A lone arginine stands out in this binding site on the DUF2241 domain-containing protein: it is the only positive charge on a patch of helix, strand and proline-rich loops. The binder is a nanobody, and both chains are numbered sequentially. All structures and binding outcomes are computational estimates, and none has been measured.

Target sequence: MSGETDLDRLLSGLDPELHEGVYVFATLPEDVPGLNPVMTFTEAEGRTVVLPAEEADRAGVPYVSPSAWITLRVHSSLEAVGMMAAIATALTEAGISCNAVSAYHHDHLFVPWPRARDAVDVLHALGRR

Starting nanobody: QVQLQESGGGLVQPGGSLRLSCAASGRTFIILSASWFRQAPGKEREFVAVANLLTGKLFYADSVQGRFTVSRDDAKNTVYLQMNSLKPEDTAVYYCAILYLDVNGILMLYWGQGTQVTVSA

Predicted complex (target, then binder):
Amino acid sequence: MSGETDLDRLLSGLDPELHEGVYVFATLPEDVPGLNPVMTFTEAEGRTVVLPAEEADRAGVPYVSPSAWITLRVHSSLEAVGMMAAIATALTEAGISCNAVSAYHHDHLFVPWPRARDAVDVLHALGRR
Amino acid sequence: QVQLQESGGGLVQPGGSLRLSCAASGRTFIILSASWFRQAPGKEREFVAVANLLTGKLFYADSVQGRFTVSRDDAKNTVYLQMNSLKPEDTAVYYCAILYLDVNGILMLYWGQGTQVTVSA
């Protein structure tokens, strides 16, 4: 039973969840009360956040990359040897850019908002290979 | 580099009105938004209202919608918070905050020192 068997099980069980709403990438100089980022990453230049576009618009926060948020509900994200490589390859072949976040419980994907359904379809097709 | 001067606070009876002002001074910069926040004793600072100066849109917290209004006077470089129908729950220190880009395009957030609003009989 090789890693190909484990990879095939991970890919068949990806169980992607497409969240509602548009999410955007921004950098903040500090935490801003009232904003609820779904992702924060501290960098030397500031605090990178991903948050609902509506929240950024309300606060006047400049942003880039309007995105759809997809959570991979597969349960063993820490055991995903080869999984993200397969996903990135499949999305690349479909011409879809992707920002991946490997969180404690799940992997998450941020794909261009207009490509949301296409990305989900790619993930489902990948799970049937 | 940016300085904020807040005024207009005070003691008022329930149902009364106050107008807070936030005057920005400092050299050339692009203001993206002007916001008002408040902090009651023992609570976290919470959002009250924001004027997005690029789009012109105004947004309010649900708790103040319909009672508070943000306006601005560009000639005075000042943003106002008109607070009507004040309730004891509105008692807090009110802060203005300016989100802006400096001359190098770096996003900056500056907070005012705060002004006390007290609503009591």

At the start, binder Val50 and Phe59 lie against that arginine, target Arg58, while binder Ser33 and Asn52 hydrogen-bond to the neighbouring helix backbone. Leucines in CDR1 and CDR3 cover the target's loops. Framework Phe37 and Trp111 meet target Pro33, and Trp111 also hydrogen-bonds to target Glu30. Each mutant is made from, and compared with, the best design so far, and every replaced residue is the binder's.

## Mutant 1

Valine stands in place of CDR3 Leu107, which touches target Pro29 and Pro62. Outside the interface are glycine in place of Thr28, valine in place of Ala34 and proline in place of Leu58. Once these are introduced, the predicted interaction strengthens, and all four are carried forward. Val107 retains only the contact with target Pro62, so the contacts do not explain the gain.

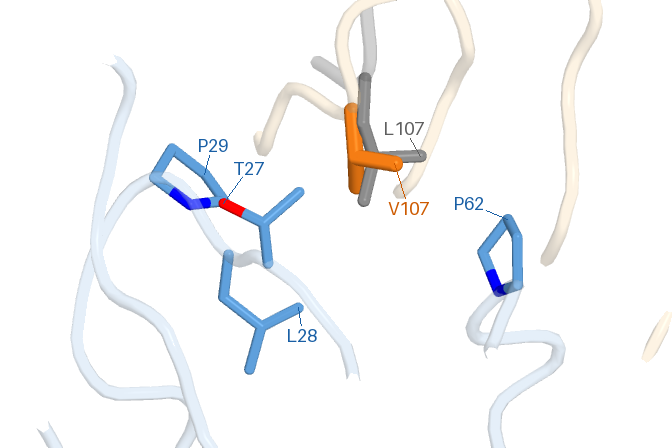
Valine (orange) in place of Leu107 (gray), with target Thr27, Leu28, Pro29 and Pro62 (blue). These views use one predicted model apiece and draw its polar contacts as dashes; the text follows the consensus of the predictions, so the two can differ.

## Mutant 2

This mutant has tyrosine in place of Phe59, isoleucine in place of Leu99, alanine in place of Leu101 and phenylalanine in place of Val107. Phe59 meets target Arg58, Leu99 meets target Val61, and the other two meet target Pro62, Leu101 only faintly. Predicted binding is severely impaired, and no reliable complex emerges. Crowding in CDR3 is possible, but the four effects cannot be separated.

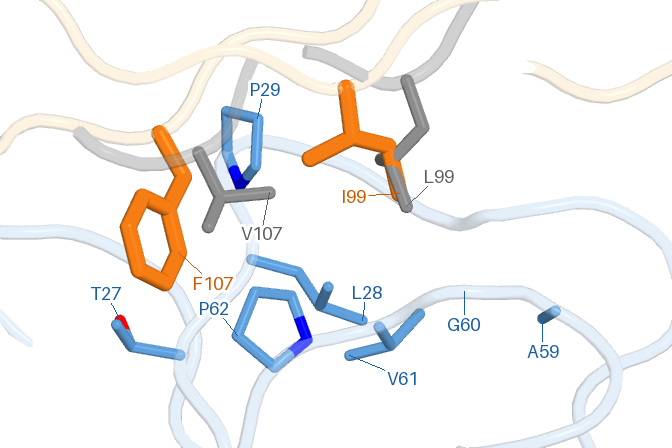
Phenylalanine in place of Val107 and isoleucine in place of Leu99, with target Pro29, Val61 and Pro62.

## Mutant 3

CDR3 receives glutamate in place of Val103, glutamine in place of Met108 and threonine in place of Leu109. Val103 has no stable contact, Met108 grazes target Pro29, and Leu109 rests on target Glu30. With these, the binder is expected to grip the target far worse. It finds no dependable position, perhaps because the loop loses too much nonpolar surface.

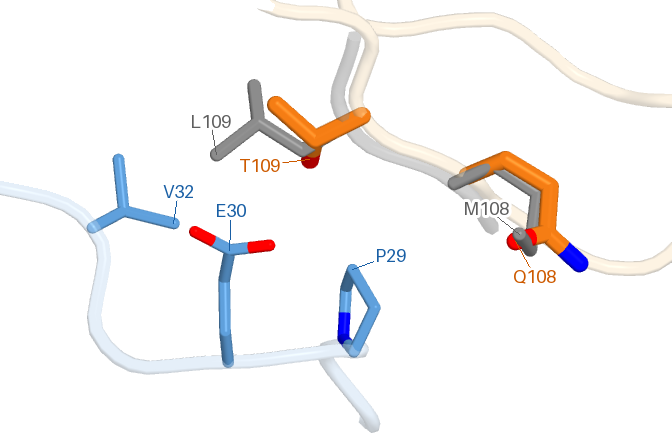
Threonine in place of Leu109 and glutamine in place of Met108, overlaid on the earlier pose, with target Pro29 and Glu30.

## Mutant 4

Three residues facing target Pro62 change, with methionine in place of Leu32, valine in place of the peripheral Leu101 and asparagine in place of Val107. Histidine stands in place of Leu109, which touches target Glu30. Modelled binding drops sharply, leaving the complex uncertain. Asparagine and histidine may be costly to bury without hydrogen-bond partners.

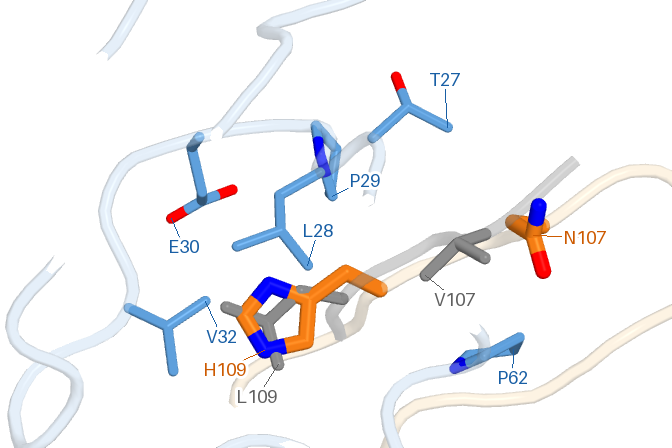
Asparagine in place of Val107 and histidine in place of Leu109, overlaid on the earlier pose, with target Pro29, Glu30 and Pro62.

## Mutant 5

The replacements are proline in place of Phe59, lysine in place of Leu99, methionine in place of Leu101 and tyrosine in place of Leu109. The old residues touch target Arg58, Val61, Pro62 (lightly) and Glu30, respectively. Once these are introduced, the predicted interaction weakens greatly, with no credible arrangement. Proline could distort the CDR2 strand, and lysine would bring charge to a nonpolar contact.

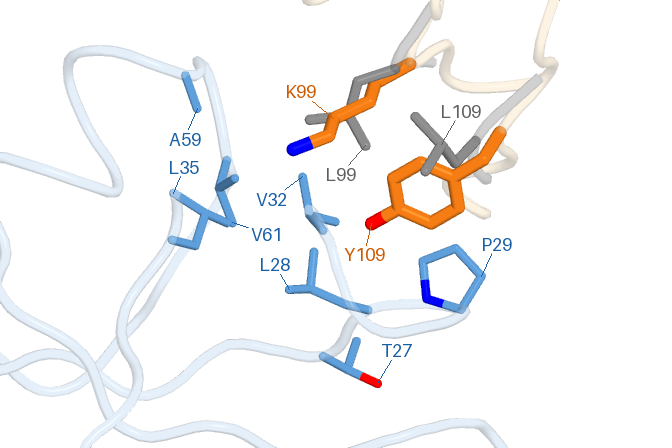
Lysine in place of Leu99 and tyrosine in place of Leu109, overlaid on the earlier pose, with target Pro29, Val32 and Val61.

## Mutant 6

Glutamate in place of Val103 and leucine in place of Asn104 alter noncontacting CDR3 positions. They accompany glutamine in place of Met108, which brushes target Pro29, and phenylalanine in place of Leu109, which meets target Glu30. Predicted binding is roughly preserved, and the mutant is not retained. Gln108 still brushes the proline, while Phe109 lies against target Val32. Mutant 3 shares Glu103 and Gln108, so its threonine at 109 becomes the likelier cause of that loss.

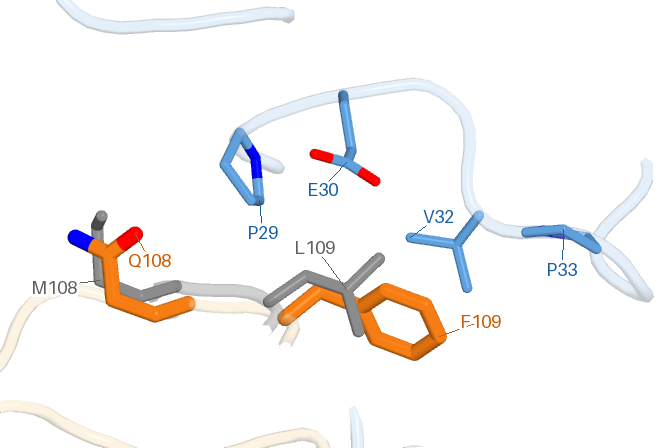
Phenylalanine in place of Leu109 and glutamine in place of Met108, with target Pro29, Glu30 and Val32.

## Mutant 7

Leucine stands in place of CDR1 Ser33, which hydrogen-bonds to the backbone of target Ala59. Phenylalanine in place of Val107 and lysine in place of Leu109 alter the contacts with target Pro62 and Glu30. With these, the modelled binder grips far worse and cannot be placed reliably. Leucine lacks serine's hydroxyl, although any of the three replacements could be responsible.

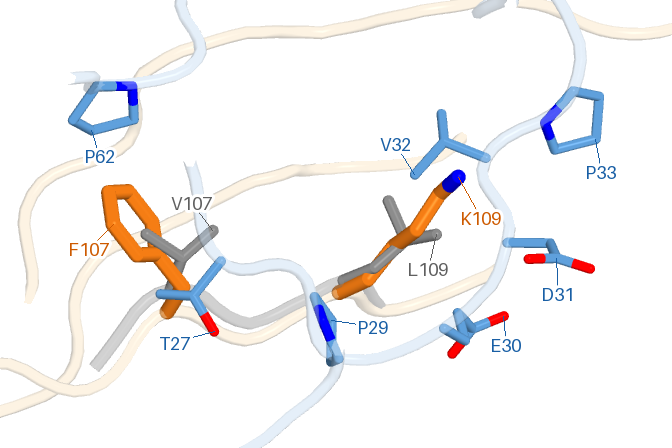
Phenylalanine in place of Val107 and lysine in place of Leu109, overlaid on the earlier pose, with target Pro29, Glu30 and Pro62.

## Mutant 8

CDR3 takes arginine in place of Leu99, leucine in place of Met108, and glutamate in place of both Val107 and Leu109. These positions touch target Val61, Pro29 (marginally), Pro62 and Glu30, respectively. Computed binding falls steeply, and no convincing complex forms. Burying charges is probably unfavourable here, and target Glu30 may repel a nearby glutamate.

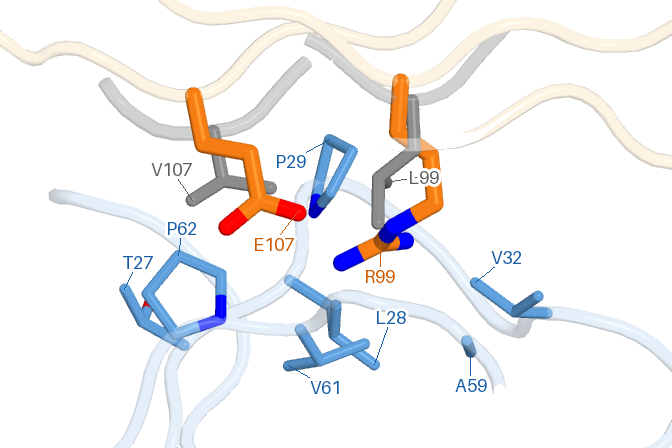
Glutamate in place of Val107 and arginine in place of Leu99, overlaid on the earlier pose, with target Pro29, Val61 and Pro62.

## Mutant 9

Methionine stands in place of Leu32, which contacts target Pro62. Arginine in place of Ser33 and threonine in place of Asn52 change the residues hydrogen-bonded to the backbone of target Ala59 and Asp57. Once these are introduced, the predicted interaction weakens drastically, and its geometry is unresolved. Bonds to a helix backbone plausibly need side chains of just the original reach.

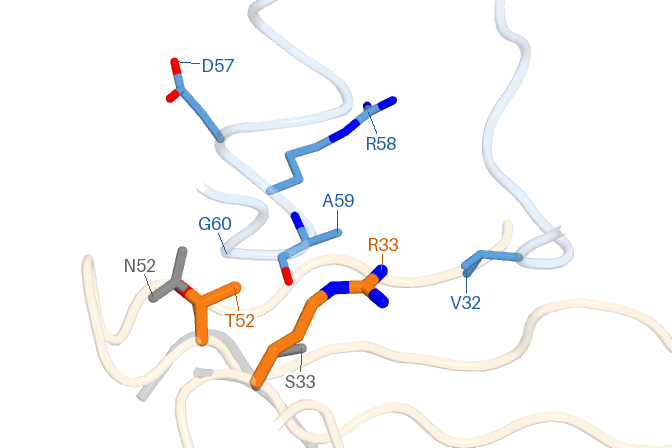
Arginine in place of Ser33 and threonine in place of Asn52, overlaid on the earlier pose, with target Asp57, Arg58 and Ala59.

## Mutant 10

The sole replacement is phenylalanine in place of Val107, which sits against target Pro62. Predicted binding is severely impaired, with no trustworthy placement. Leucine and valine both fit here, so the rigid ring probably exceeds the space near target Pro29 and Pro62. This replacement could suffice to explain mutants 2 and 7.

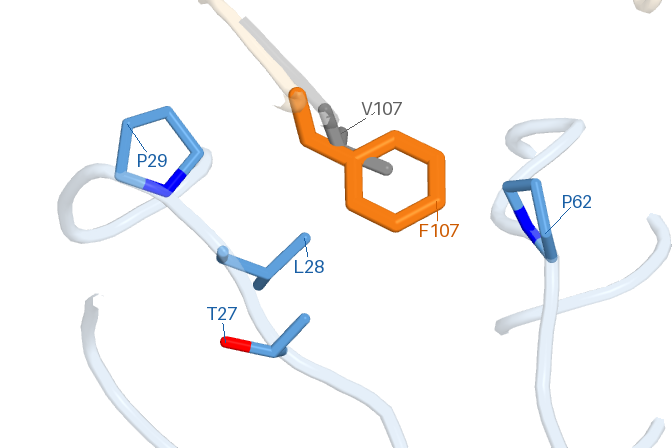
Phenylalanine in place of Val107, with target Thr27, Leu28, Pro29 and Pro62.

## Mutant 11

Tyrosine in place of Ala51 and tryptophan in place of Leu53 change noncontacting CDR2 positions, alongside glutamine in place of Met108, which skims target Pro29. With these, the binder is predicted to grip the target better, and all three are carried forward. Neither aromatic residue makes a stable contact and Gln108 remains marginal, but framework Phe47 now meets target Gly34. The benefit may be indirect, through a shift in how the nanobody sits.

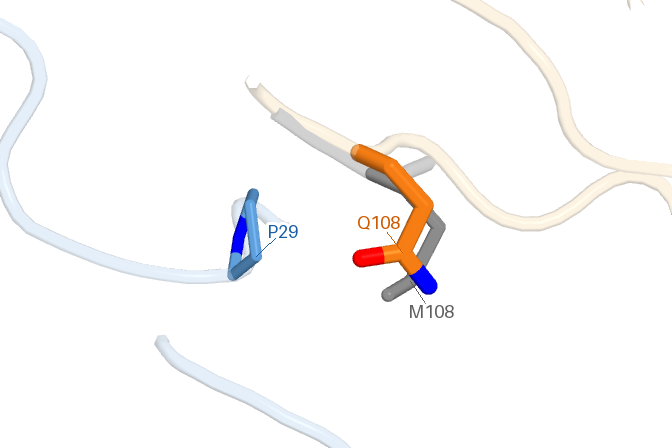
Glutamine in place of Met108, with target Pro29.

## Mutant 12

Glutamine stands in place of Val50, which touches target Arg58 and Ala59, and alanine in place of Val107, beside target Pro62. Isoleucine stands in place of both Leu99 and Leu109, which meet target Val61 and Glu30. Modelled binding drops heavily, without a well-defined complex. Added polarity at 50 or lost packing at 107 could contribute, but no cause is isolated.

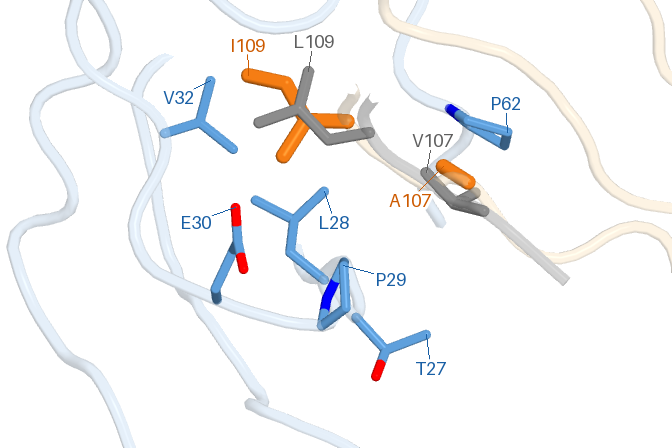
Isoleucine in place of Leu109 and alanine in place of Val107, with target Pro29, Glu30 and Pro62.

## Mutant 13

Isoleucine in place of Leu109, the residue lying against target Glu30, now appears alone. Once it is introduced, the predicted interaction strengthens, and it is carried forward. Ile109 reaches both target Pro29 and Glu30, although binder Val50 loses contact with target Arg58. Branching nearer the backbone seems to suit this loop, and the loss in mutant 12 evidently involves its other replacements.

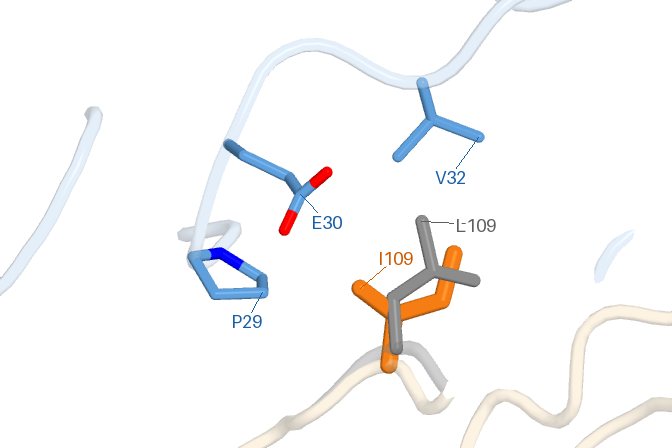
Isoleucine in place of Leu109, with target Pro29, Glu30 and Val32.

## Mutant 14

Histidine stands in place of CDR1 Leu32, which rests on target Pro62. Predicted binding under this replacement is impaired. His32 keeps that contact and adds a hydrogen bond to the backbone of target Gly60. However, binder Ser33, Phe47 and Trp111 lose their packing against target Ala59, Gly34 and Pro33, respectively. The new bond apparently does not repay a looser fit elsewhere.

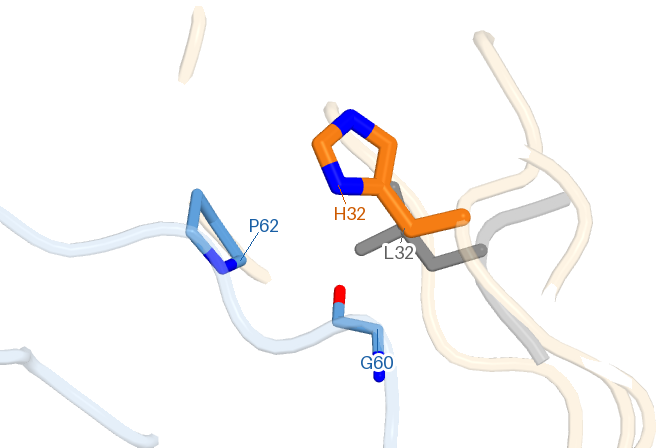
Histidine in place of Leu32, with target Gly60 and Pro62.

## Mutant 15

Glutamine stands in place of Leu32, again facing target Pro62. With it, the binder is expected to grip the target worse. Gln32 still touches the proline, but binder Ser33 and Phe47 no longer pack against target Ala59 and Gly34. The similar effect of two polar residues suggests that leucine helps seat the wider interface.

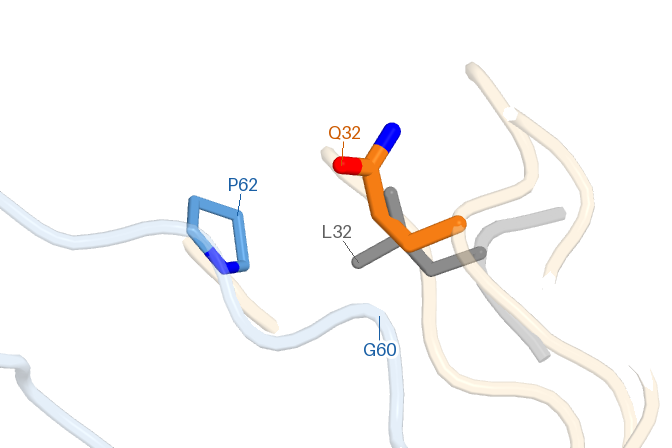
Glutamine in place of Leu32, with target Gly60 and Pro62.

## Mutant 16

Phenylalanine stands in place of both Leu32 and Leu99, which contact target Pro62 and Val61. With them come isoleucine in place of Phe59, beside target Arg58, and threonine in place of Ile109, beside target Pro29 and Glu30. Computed binding drops sharply, and the binder has no settled position. The rings may crowd one loop while the smaller residues leave gaps elsewhere.

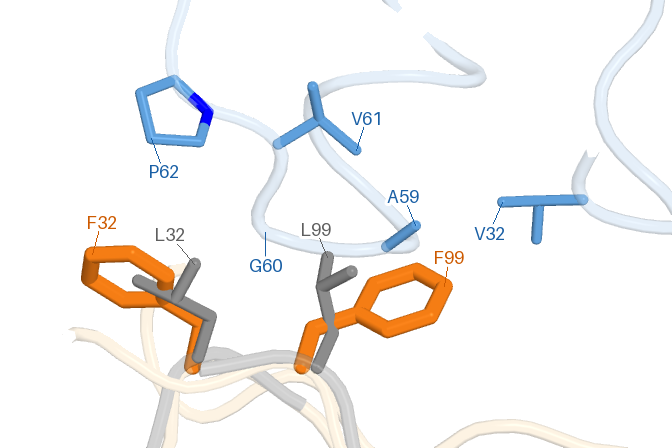
Phenylalanine in place of both Leu99 and Leu32, overlaid on the earlier pose, with target Val61 and Pro62.

## Mutant 17

Arginine stands in place of CDR2 Phe59, whose ring lies against target Arg58. Once it is introduced, the predicted interaction weakens greatly, and no reliable complex remains. An aromatic face can attract arginine's positively charged group, whereas a second arginine probably repels it.

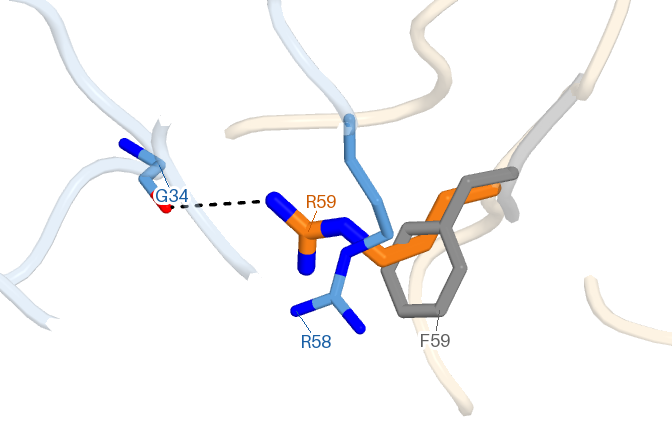
Arginine in place of Phe59, with target Gly34 and Arg58.

## Mutant 18

Methionine stands in place of Phe59, at the same contact with target Arg58. Predicted binding is severely impaired. Met59 still touches the arginine, and binder Leu32 gains a contact with target Gly60. Nonpolar contact alone thus seems insufficient, consistent with a cation–π or stacking role for the ring.

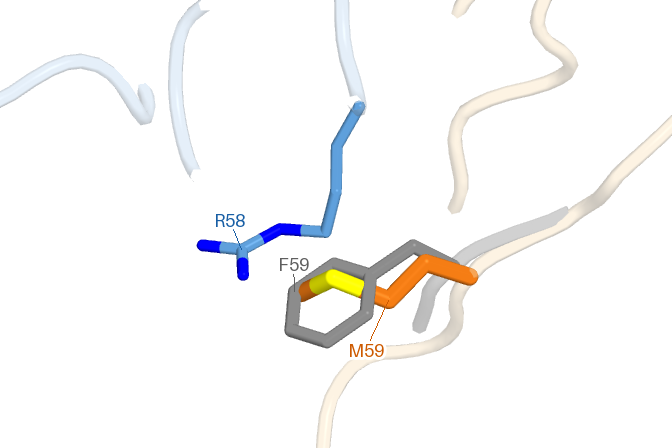
Methionine in place of Phe59, with target Arg58.

## The best design

Mutant 13 is the best overall and is predicted to bind far better than the starting nanobody, with a confidently modelled interface. It carries Gly28, Val34, Pro58 and Val107 from mutant 1, Tyr51, Trp53 and Gln108 from mutant 11, and its own Ile109.

Final sequence: QVQLQESGGGLVQPGGSLRLSCAASGRGFIILSVSWFRQAPGKEREFVAVYNWLTGKPFYADSVQGRFTVSRDDAKNTVYLQMNSLKPEDTAVYYCAILYLDVNGIVQIYWGQGTQVTVSA

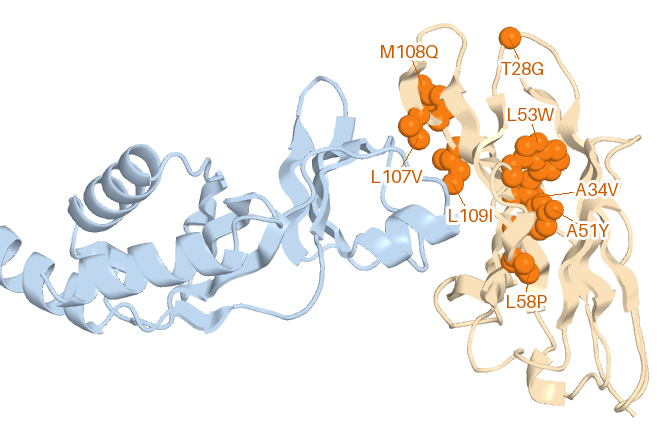
The final complex, with the target pale blue, the binder pale orange and side chains that differ from the start as orange spheres.

At the target's helix, the predictions favor aromatic Phe59 against target Arg58, with short, polar Ser33 and Asn52 bonding to the backbone of target Ala59 and Asp57. Over the loops they favor moderately sized aliphatic residues: Leu32 and Val107 on target Pro62, Leu99 on target Val61, and Ile109 across target Pro29 and Glu30. The framework completes the interface, with Phe37, Arg45 and Trp111 around target Pro33, Phe47 on target Gly34, and Trp111 bonded to target Glu30.

Single replacements argue against losing the ring at binder position 59, adding one at 107, or making 32 polar. Charge at 99, 107 or 109 and bulk at 33 also look unfavourable, though these appear only in combinations. Peripheral positions such as 103 and 108 can accept polar residues, but where the binder covers the target's loops, the predictions favor a close nonpolar fit.